User: How can a small protein hold on to a helical surface where a few greasy side chains sit among many charged ones? The target is a GntR family transcriptional regulator from Treponema parvum, and the binder has 63 residues.

Target sequence: MQMKRLTASDQIYEILRSQILFLELKPGGDLNMQKLLTQTGMSRSPLRDALLRLQKDNLVEIFPQRGSRISKINLKQVEVERFMRLTMELAVVPSFAEICAKEHLFKMRTAIESQKIALENKDYAGFLNNDDSFHKIIFTETGMERLWNISQNQSGNYRRIRFLSGNIPGVLNKILDEHEMIMEAFSKKDGEKALELEKAHLTKLLTELDIMTKKYPDYFEA

Starting binder: MDVFDLVDKGLLTEKEARELVVRLMFEYGDNGEYADAFEIVIKKLDEGYSPEEAFKELKKKLK

Here is the predicted structure of the unmutated complex.
Amino acid sequence: MQMKRLTASDQIYEILRSQILFLELKPGGDLNMQKLLTQTGMSRSPLRDALLRLQKDNLVEIFPQRGSRISKINLKQVEVERFMRLTMELAVVPSFAEICAKEHLFKMRTAIESQKIALENKDYAGFLNNDDSFHKIIFTETGMERLWNISQNQSGNYRRIRFLSGNIPGVLNKILDEHEMIMEAFSKKDGEKALELEKAHLTKLLTELDIMTKKYPDYFEA
Amino acid sequence: MDVFDLVDKGLLTEKEARELVVRLMFEYGDNGEYADAFEIVIKKLDEGYSPEEAFKELKKKLK
Repeated sequence: MQMKRLTASDQIYEILRSQILFLELKPGGDLNMQKLLTQTGMSRSPLRDALLRLQKDNLVEIFPQRGSRISKINLKQVEVERFMRLTMELAVVPSFAEICAKEHLFKMRTAIESQKIALENKDYAGFLNNDDSFHKIIFTETGMERLWNISQNQSGNYRRIRFLSGNIPGVLNKILDEHEMIMEAFSKKDGEKALELEKAHLTKLLTELDIMTKKYPDYFEA
Repeated sequence: MDVFDLVDKGLLTEKEARELVVRLMFEYGDNGEYADAFEIVIKKLDEGYSPEEAFKELKKKLK
């Protein structure tokens, strides 16, 4: 959907963004523009435009005449971004609970089942893409897709720490359990329970941060 | 062209059956009419039924 109408710069941006968010391009790692140009055959202008967009998203740091670097994960910004996501999502949950129908639950079930398959295959990027699909439904079906897009485009620190947290034993299984409970609350049109479950679900990351910073100290800003 | 051919032959593992049901859910994803039938498949696979038994009602619905 989103990629076929894109300019060369847009395509480069999406590829690099995905690689950064899923830690194929590691926090603090160097981006060598000449190497990228050589390996991909792309021209300098669209690549520079893509890097400027990534800088605007706080995913890349550009140093004039010295090159570019993948930004390190900023723990203060993780909390800001998590808070943004929590508050936006909790604001739309009651509206979604009122309108939730079989077709919406079907989409949520599809996301959950896709996450189960991804977990079985150790496809952690696929797991998180389907986590997005699960939560996005709440925004799209209430007419709030623009809010979802703004949140996701400005959550690079949070999204990278979520990917890292998937390496903690049991975390992804617990996310699946929580999604089941959230979907059940929506199926009963219990907006109050859905709010409670969503709040707990989106707050949980705080207990995982200490583990991640100790295990991957070079990924985080001092 | 029959997506159920492997189910009918008893050739799907549980993992392959779950991949098939999810593929079909994406294909029919804008249509809540089939939601109950898909949920039956998922429930029966979770309960340990064979793919042949789990898909039985969905197969009838999609004809």

Advisor: It has to cover the nonpolar patches without stranding charges away from water. The target offers F106 and I117 among lysines, glutamates, an arginine and small polar residues, and the binder faces them mainly with helices 2 and 3. Every structure and outcome here is computed, with nothing measured in a lab.

User: Is the G32P variant a stronger or weaker binder than the starting design?

Advisor: Stronger, by prediction. At the start of binder helix 3, glycine only grazes the target's E103, whereas proline rests against it. The ring adds surface and probably steadies the first turn, where proline is well tolerated. G32P enters the working design.

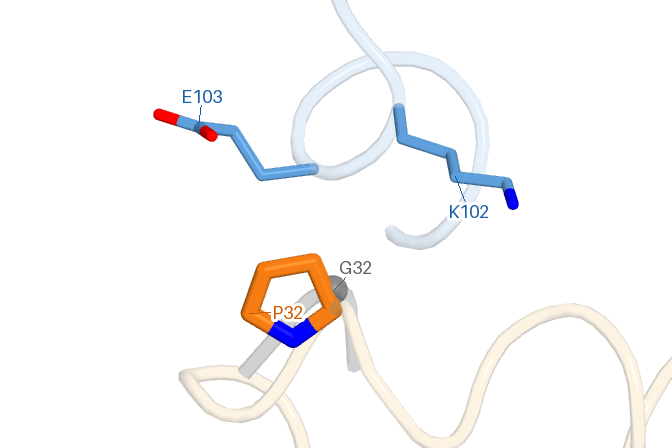
G32P near target K102 and E103, with the old side chain gray, the new one orange and target residues blue. In every panel, a dashed line is a polar contact in that particular model; the text follows the consensus of the predictions, so the two can differ.

User: Does G29I count as a gain, a loss or neutral?

Advisor: A predicted gain. This loop glycine hardly reaches the target's F106 and K107. Isoleucine presses against both and adds T110, plausibly filling a gap beside the aromatic ring and the lysine's hydrocarbon stem. It is kept.

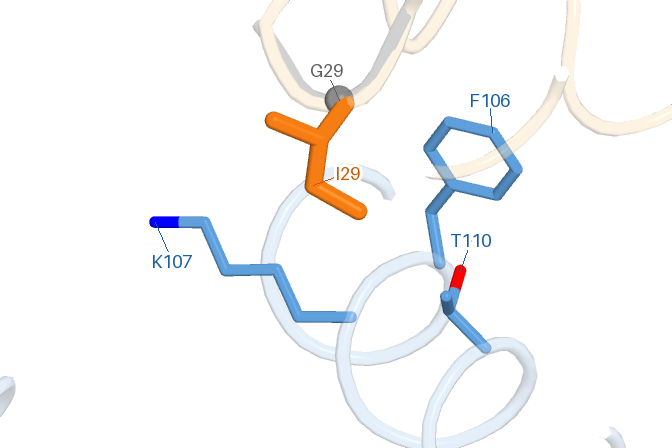
G29I with target F106, K107 and T110.

User: Does M25F undermine what the working design does well?

Advisor: Yes, predicted binding falls sharply. M25, in binder helix 2, nestles against the target's F106, R109 and T110. With phenylalanine there is no reliable placement of the binder, so I can only infer that a rigid ring fits poorly where a flexible chain lies. M25 stays.

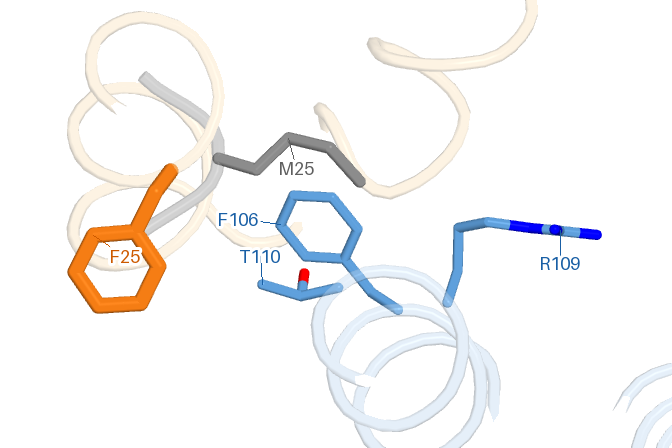
M25F laid onto the earlier design's pose, with target F106, R109 and T110.

User: Should I prioritize Y28Q?

Advisor: No, expected binding drops steeply. Y28, in helix 2, only brushes the target's F106, and the glutamine variant has no dependable bound structure. So faint a contact doesn't explain the drop; the ring may instead support the binder's own shape. Tyrosine remains.

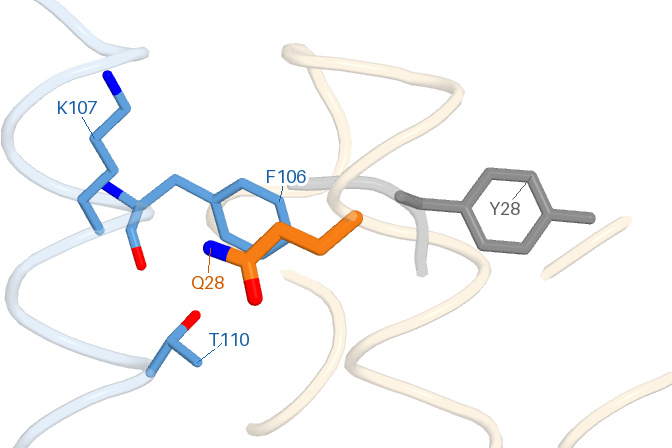
Y28Q laid onto the earlier design's pose, with target F106, K107 and T110.

User: Is K15R+R18Y a better binder than the working design?

Advisor: No, it is predicted to be much poorer. In binder helix 2, K15 hydrogen-bonds to the target's N121 and R18 skims I117. With both replaced, the docking becomes uncertain. Arginine might disturb the hydrogen bond, or tyrosine might suit its surroundings badly, but this variant cannot separate them. Neither is kept.

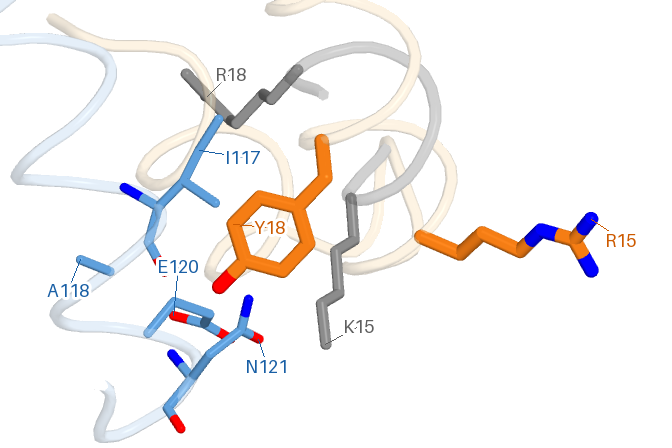
K15R+R18Y laid onto the earlier design's pose, with target I117, A118, E120 and N121.

User: Is D5E+E52Q stronger or weaker?

Advisor: Stronger, as modelled. These positions, in binder helices 1 and 4, make no lasting contact with the target before or after, so contacts offer no explanation. Glutamate favors helices more than aspartate does, and glutamine removes a negative charge, but neither can be credited alone. Both carry forward.

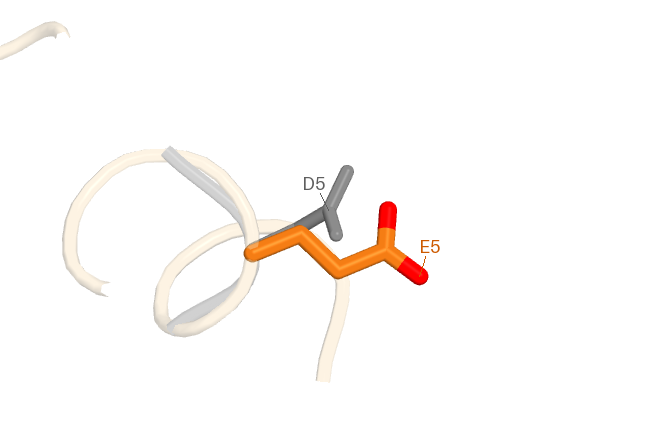
D5E, with no target residue close enough to be drawn.

User: How would you label V22T: gain, loss or neutral?

Advisor: A large predicted loss. V22, in binder helix 2, sits against the target's E113, S114 and I117, and threonine touches the same three. Their shapes are similar, but a hydroxyl replaces a methyl. The likely cost is burying a polar group without a good partner. Valine stays.

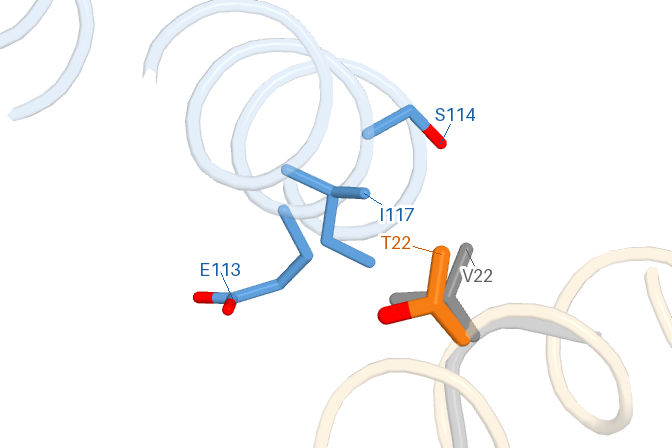
V22T with target E113, S114 and I117.

User: Does M25V undercut the working design?

Advisor: Yes, severely, according to the prediction. Methionine's contacts with the target's F106, R109 and T110 give way to an uncertain complex. Valine is short and branched, and phenylalanine is broad and stiff, so the two results suggest that this spot needs reach and flexibility as well as greasiness. M25 is retained.

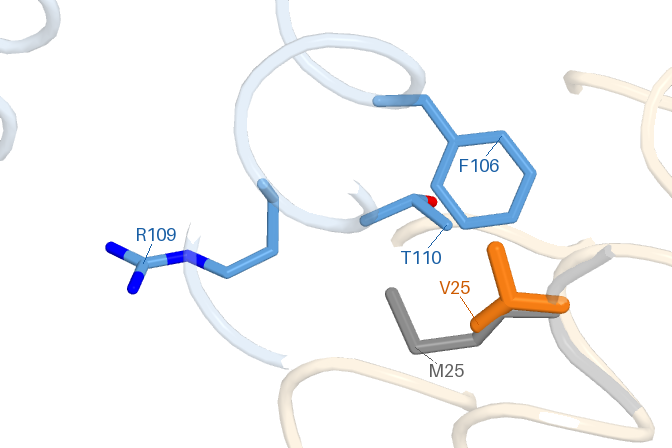
M25V laid onto the earlier design's pose, with target F106, R109 and T110.

User: Does L6P deserve priority?

Advisor: Yes, predicted binding rises. Neither leucine nor proline at this position in helix 1 keeps contact with the target, so the interface doesn't account for it. Proline may reshape the binder's first helix, though that is a guess. L6P joins the working design.

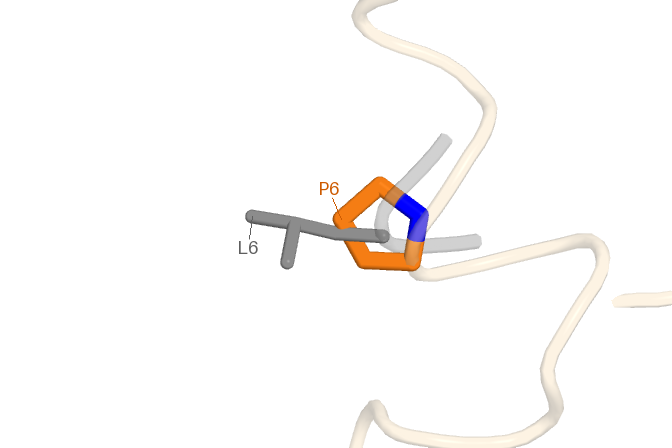
L6P, with no target residue close enough to be drawn.

User: Would M25V+A35Y make a better binder?

Advisor: No, a far poorer one is expected. Binder M25 lies on the target's F106, R109 and T110, and A35, in helix 3, tucks against K102 and F106. The variant has no trustworthy pose. Tyrosine could crowd alanine's space, but M25V alone already does great harm, so we learn only that A35Y doesn't rescue it. Both are dropped.

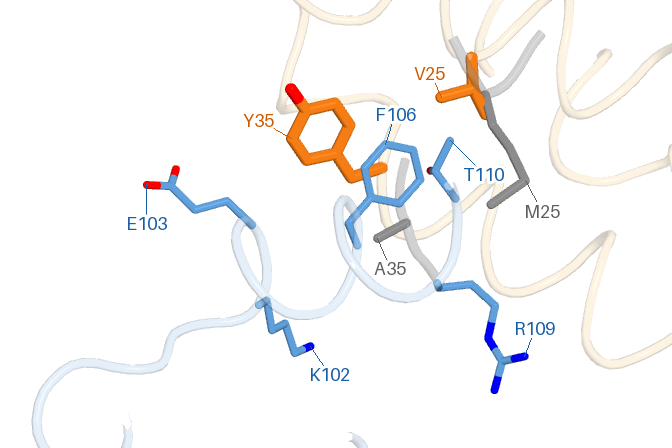
M25V+A35Y with target K102, E103, F106, R109 and T110.

User: Is N31Q stronger or weaker than the working design?

Advisor: Neither, it is predicted to be about on par. Both amides make only glancing contact with the target's F106 from the binder's loop, so one extra methylene seems to matter little. Binder I42 also loses its packing against target R109, with no evident net cost. N31 stays.

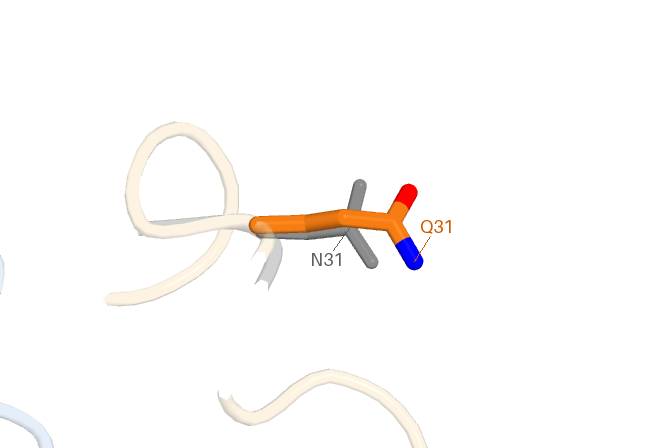
N31Q, with no target residue close enough to be drawn.

User: Is Y28D a gain, a loss or neutral?

Advisor: A heavy loss in computed binding. Aspartate grazes the target's F106 just as tyrosine does. Binder I42 slips off target R109, but that also happens harmlessly with N31Q. Since glutamine fares badly here too, losing the ring is a likelier cause than adding a charge. Y28 is kept.

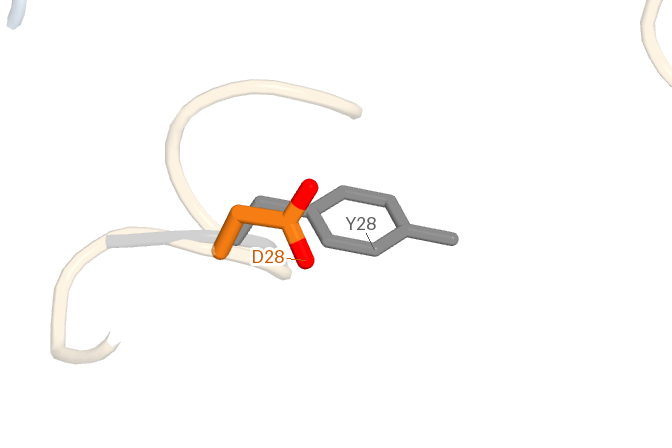
Y28D, with no target residue close enough to be drawn.

User: Does R18I undermine the working design?

Advisor: Yes, predicted binding falls a long way. Binder R18 has only a light touch on the target's I117, yet isoleucine leaves the complex poorly defined. The contacts don't say why. Arginine's charge or helix preference may matter, which would also fit K15R+R18Y without proving the cause there. R18 remains.

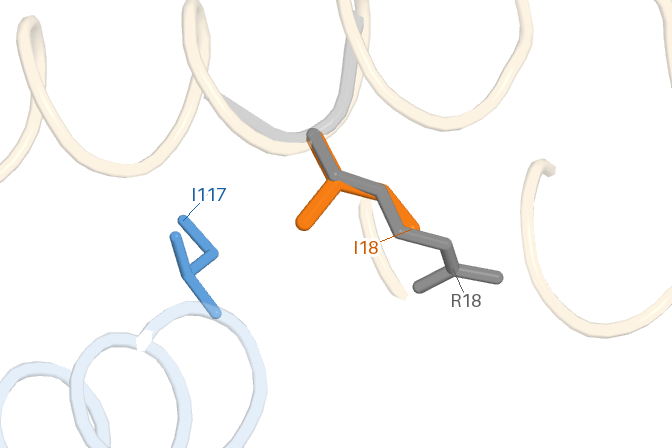
R18I laid onto the earlier design's pose, with target I117.

User: Should I42Y be high on my list?

Advisor: No, modelled binding is much weaker. I42, in binder helix 3, leans on the target's R109 and E113. Tyrosine keeps both contacts and adds a hydrogen bond to R109. However, binder E39 loses its salt bridge to R109, and binder A35 comes away from target K102. The bulky ring appears to disrupt more than its new bond repays, so I42 stays.

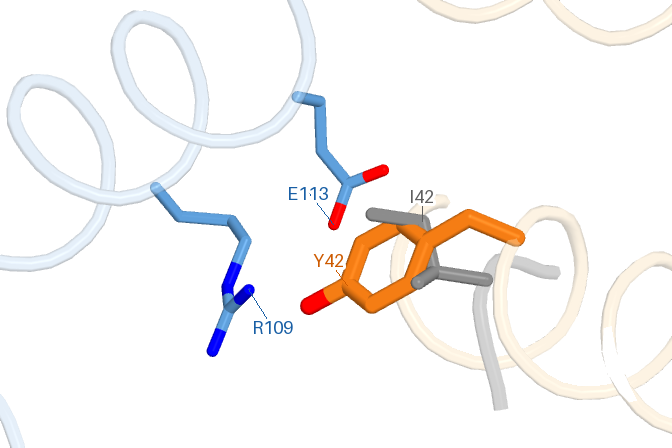
I42Y with target R109 and E113.

User: Is the I29G version a better binder?

Advisor: No, it is much poorer in the prediction. Returning to glycine trades close contact with the target's F106, K107 and T110 for a faint touch on the first two. That agrees with G29I and supports the idea that this loop side chain fills a useful gap. I29 is retained.

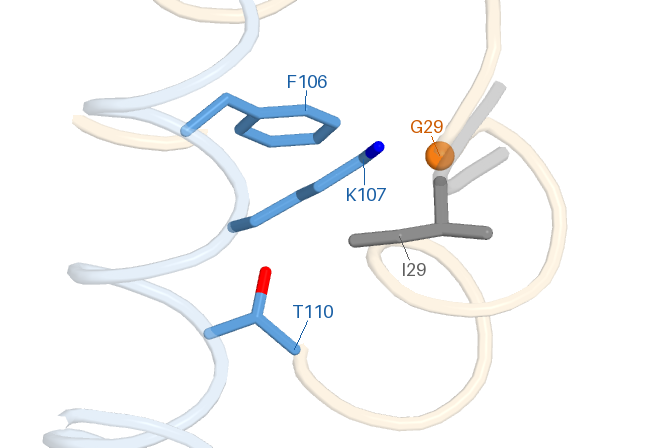
I29G with target F106, K107 and T110.

User: Does F26K bind more strongly or more weakly?

Advisor: More strongly, by prediction. F26, in binder helix 2, lies against the target's T110 and S114, while lysine scarcely meets them, and binder I42 loses contact with target R109. Reduced packing doesn't explain a gain. Perhaps a flexible, water-friendly side chain suits these two hydroxyl-bearing neighbors better than a ring does. F26K carries forward.

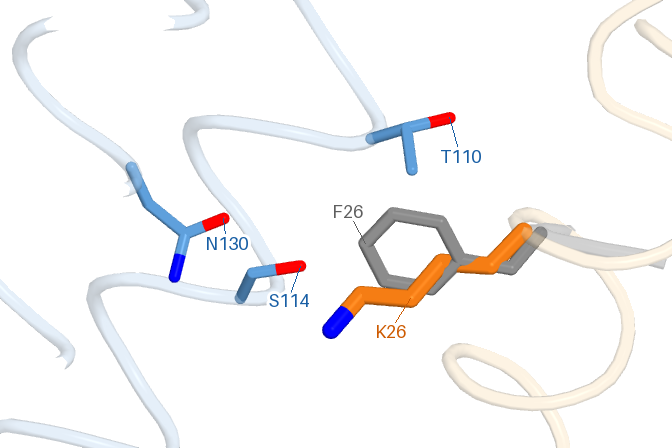
F26K with target T110, S114 and N130.

User: With K26 in place, is M25V a gain, a loss or neutral?

Advisor: A large predicted loss again. Methionine still rests on the target's F106, R109 and T110, and valine again yields no convincing bound arrangement. The neighboring lysine apparently doesn't relieve the need for a longer side chain. M25 stays.

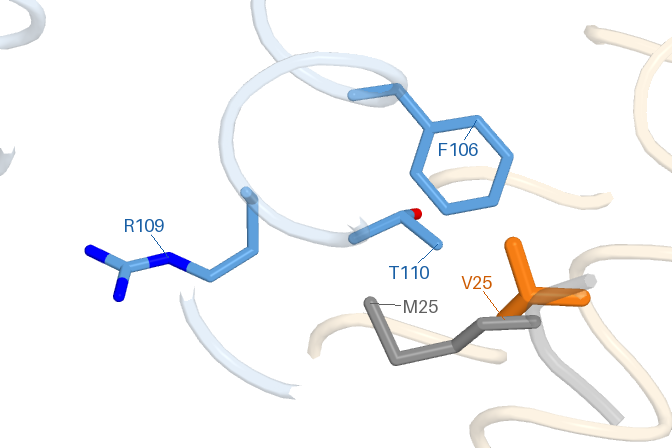
M25V with target F106, R109 and T110.

User: Which design comes out best overall?

Advisor: The one carrying D5E+L6P+F26K+G29I+G32P+E52Q. It is predicted to bind far better than the start, with a confidently modelled interface.

Final binder: MDVFEPVDKGLLTEKEARELVVRLMKEYIDNPEYADAFEIVIKKLDEGYSPQEAFKELKKKLK

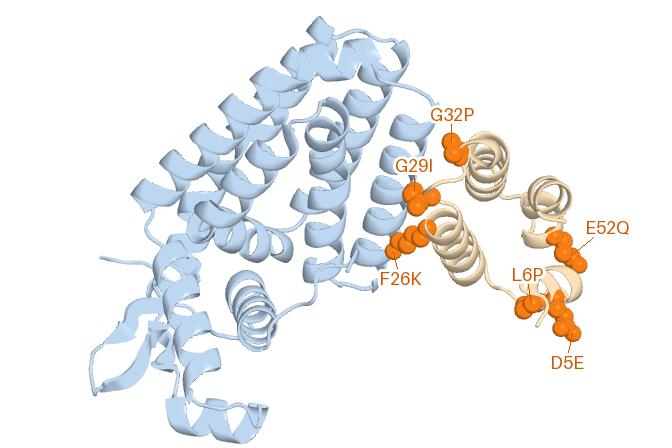
The whole final complex, with the target pale blue, the binder pale orange and side chains that differ from the start as orange spheres.

User: What does this target want from a binder?

Advisor: The predictions favor a close-fitting nonpolar cover around the target's F106, supplied by binder M25, I29, A35 and F38. Position 25 does best with flexible methionine, and position 29 with isoleucine over glycine. Further along, nonpolar V22 meets target E113, S114 and I117, while I42 rests on E113.

At one end, binder P32 lies against target E103 and D36 forms a salt bridge with K102. At the other, binder E19 touches target I117, and K15 contacts E120 and hydrogen-bonds to N121. K15, E19, A35, D36 and F38 are never replaced alone, so their roles rest on the modelled contacts.

The predictions also favor lysine over phenylalanine at binder position 26, and keeping R18 and Y28 despite their slight contacts. P6 and the E5 and Q52 pair help for reasons the interface doesn't reveal. The replacements to avoid are a ring or a short branch at 25, a hydroxyl at 22, tyrosine at 42, glycine at 29, isoleucine at 18, and glutamine or aspartate at 28.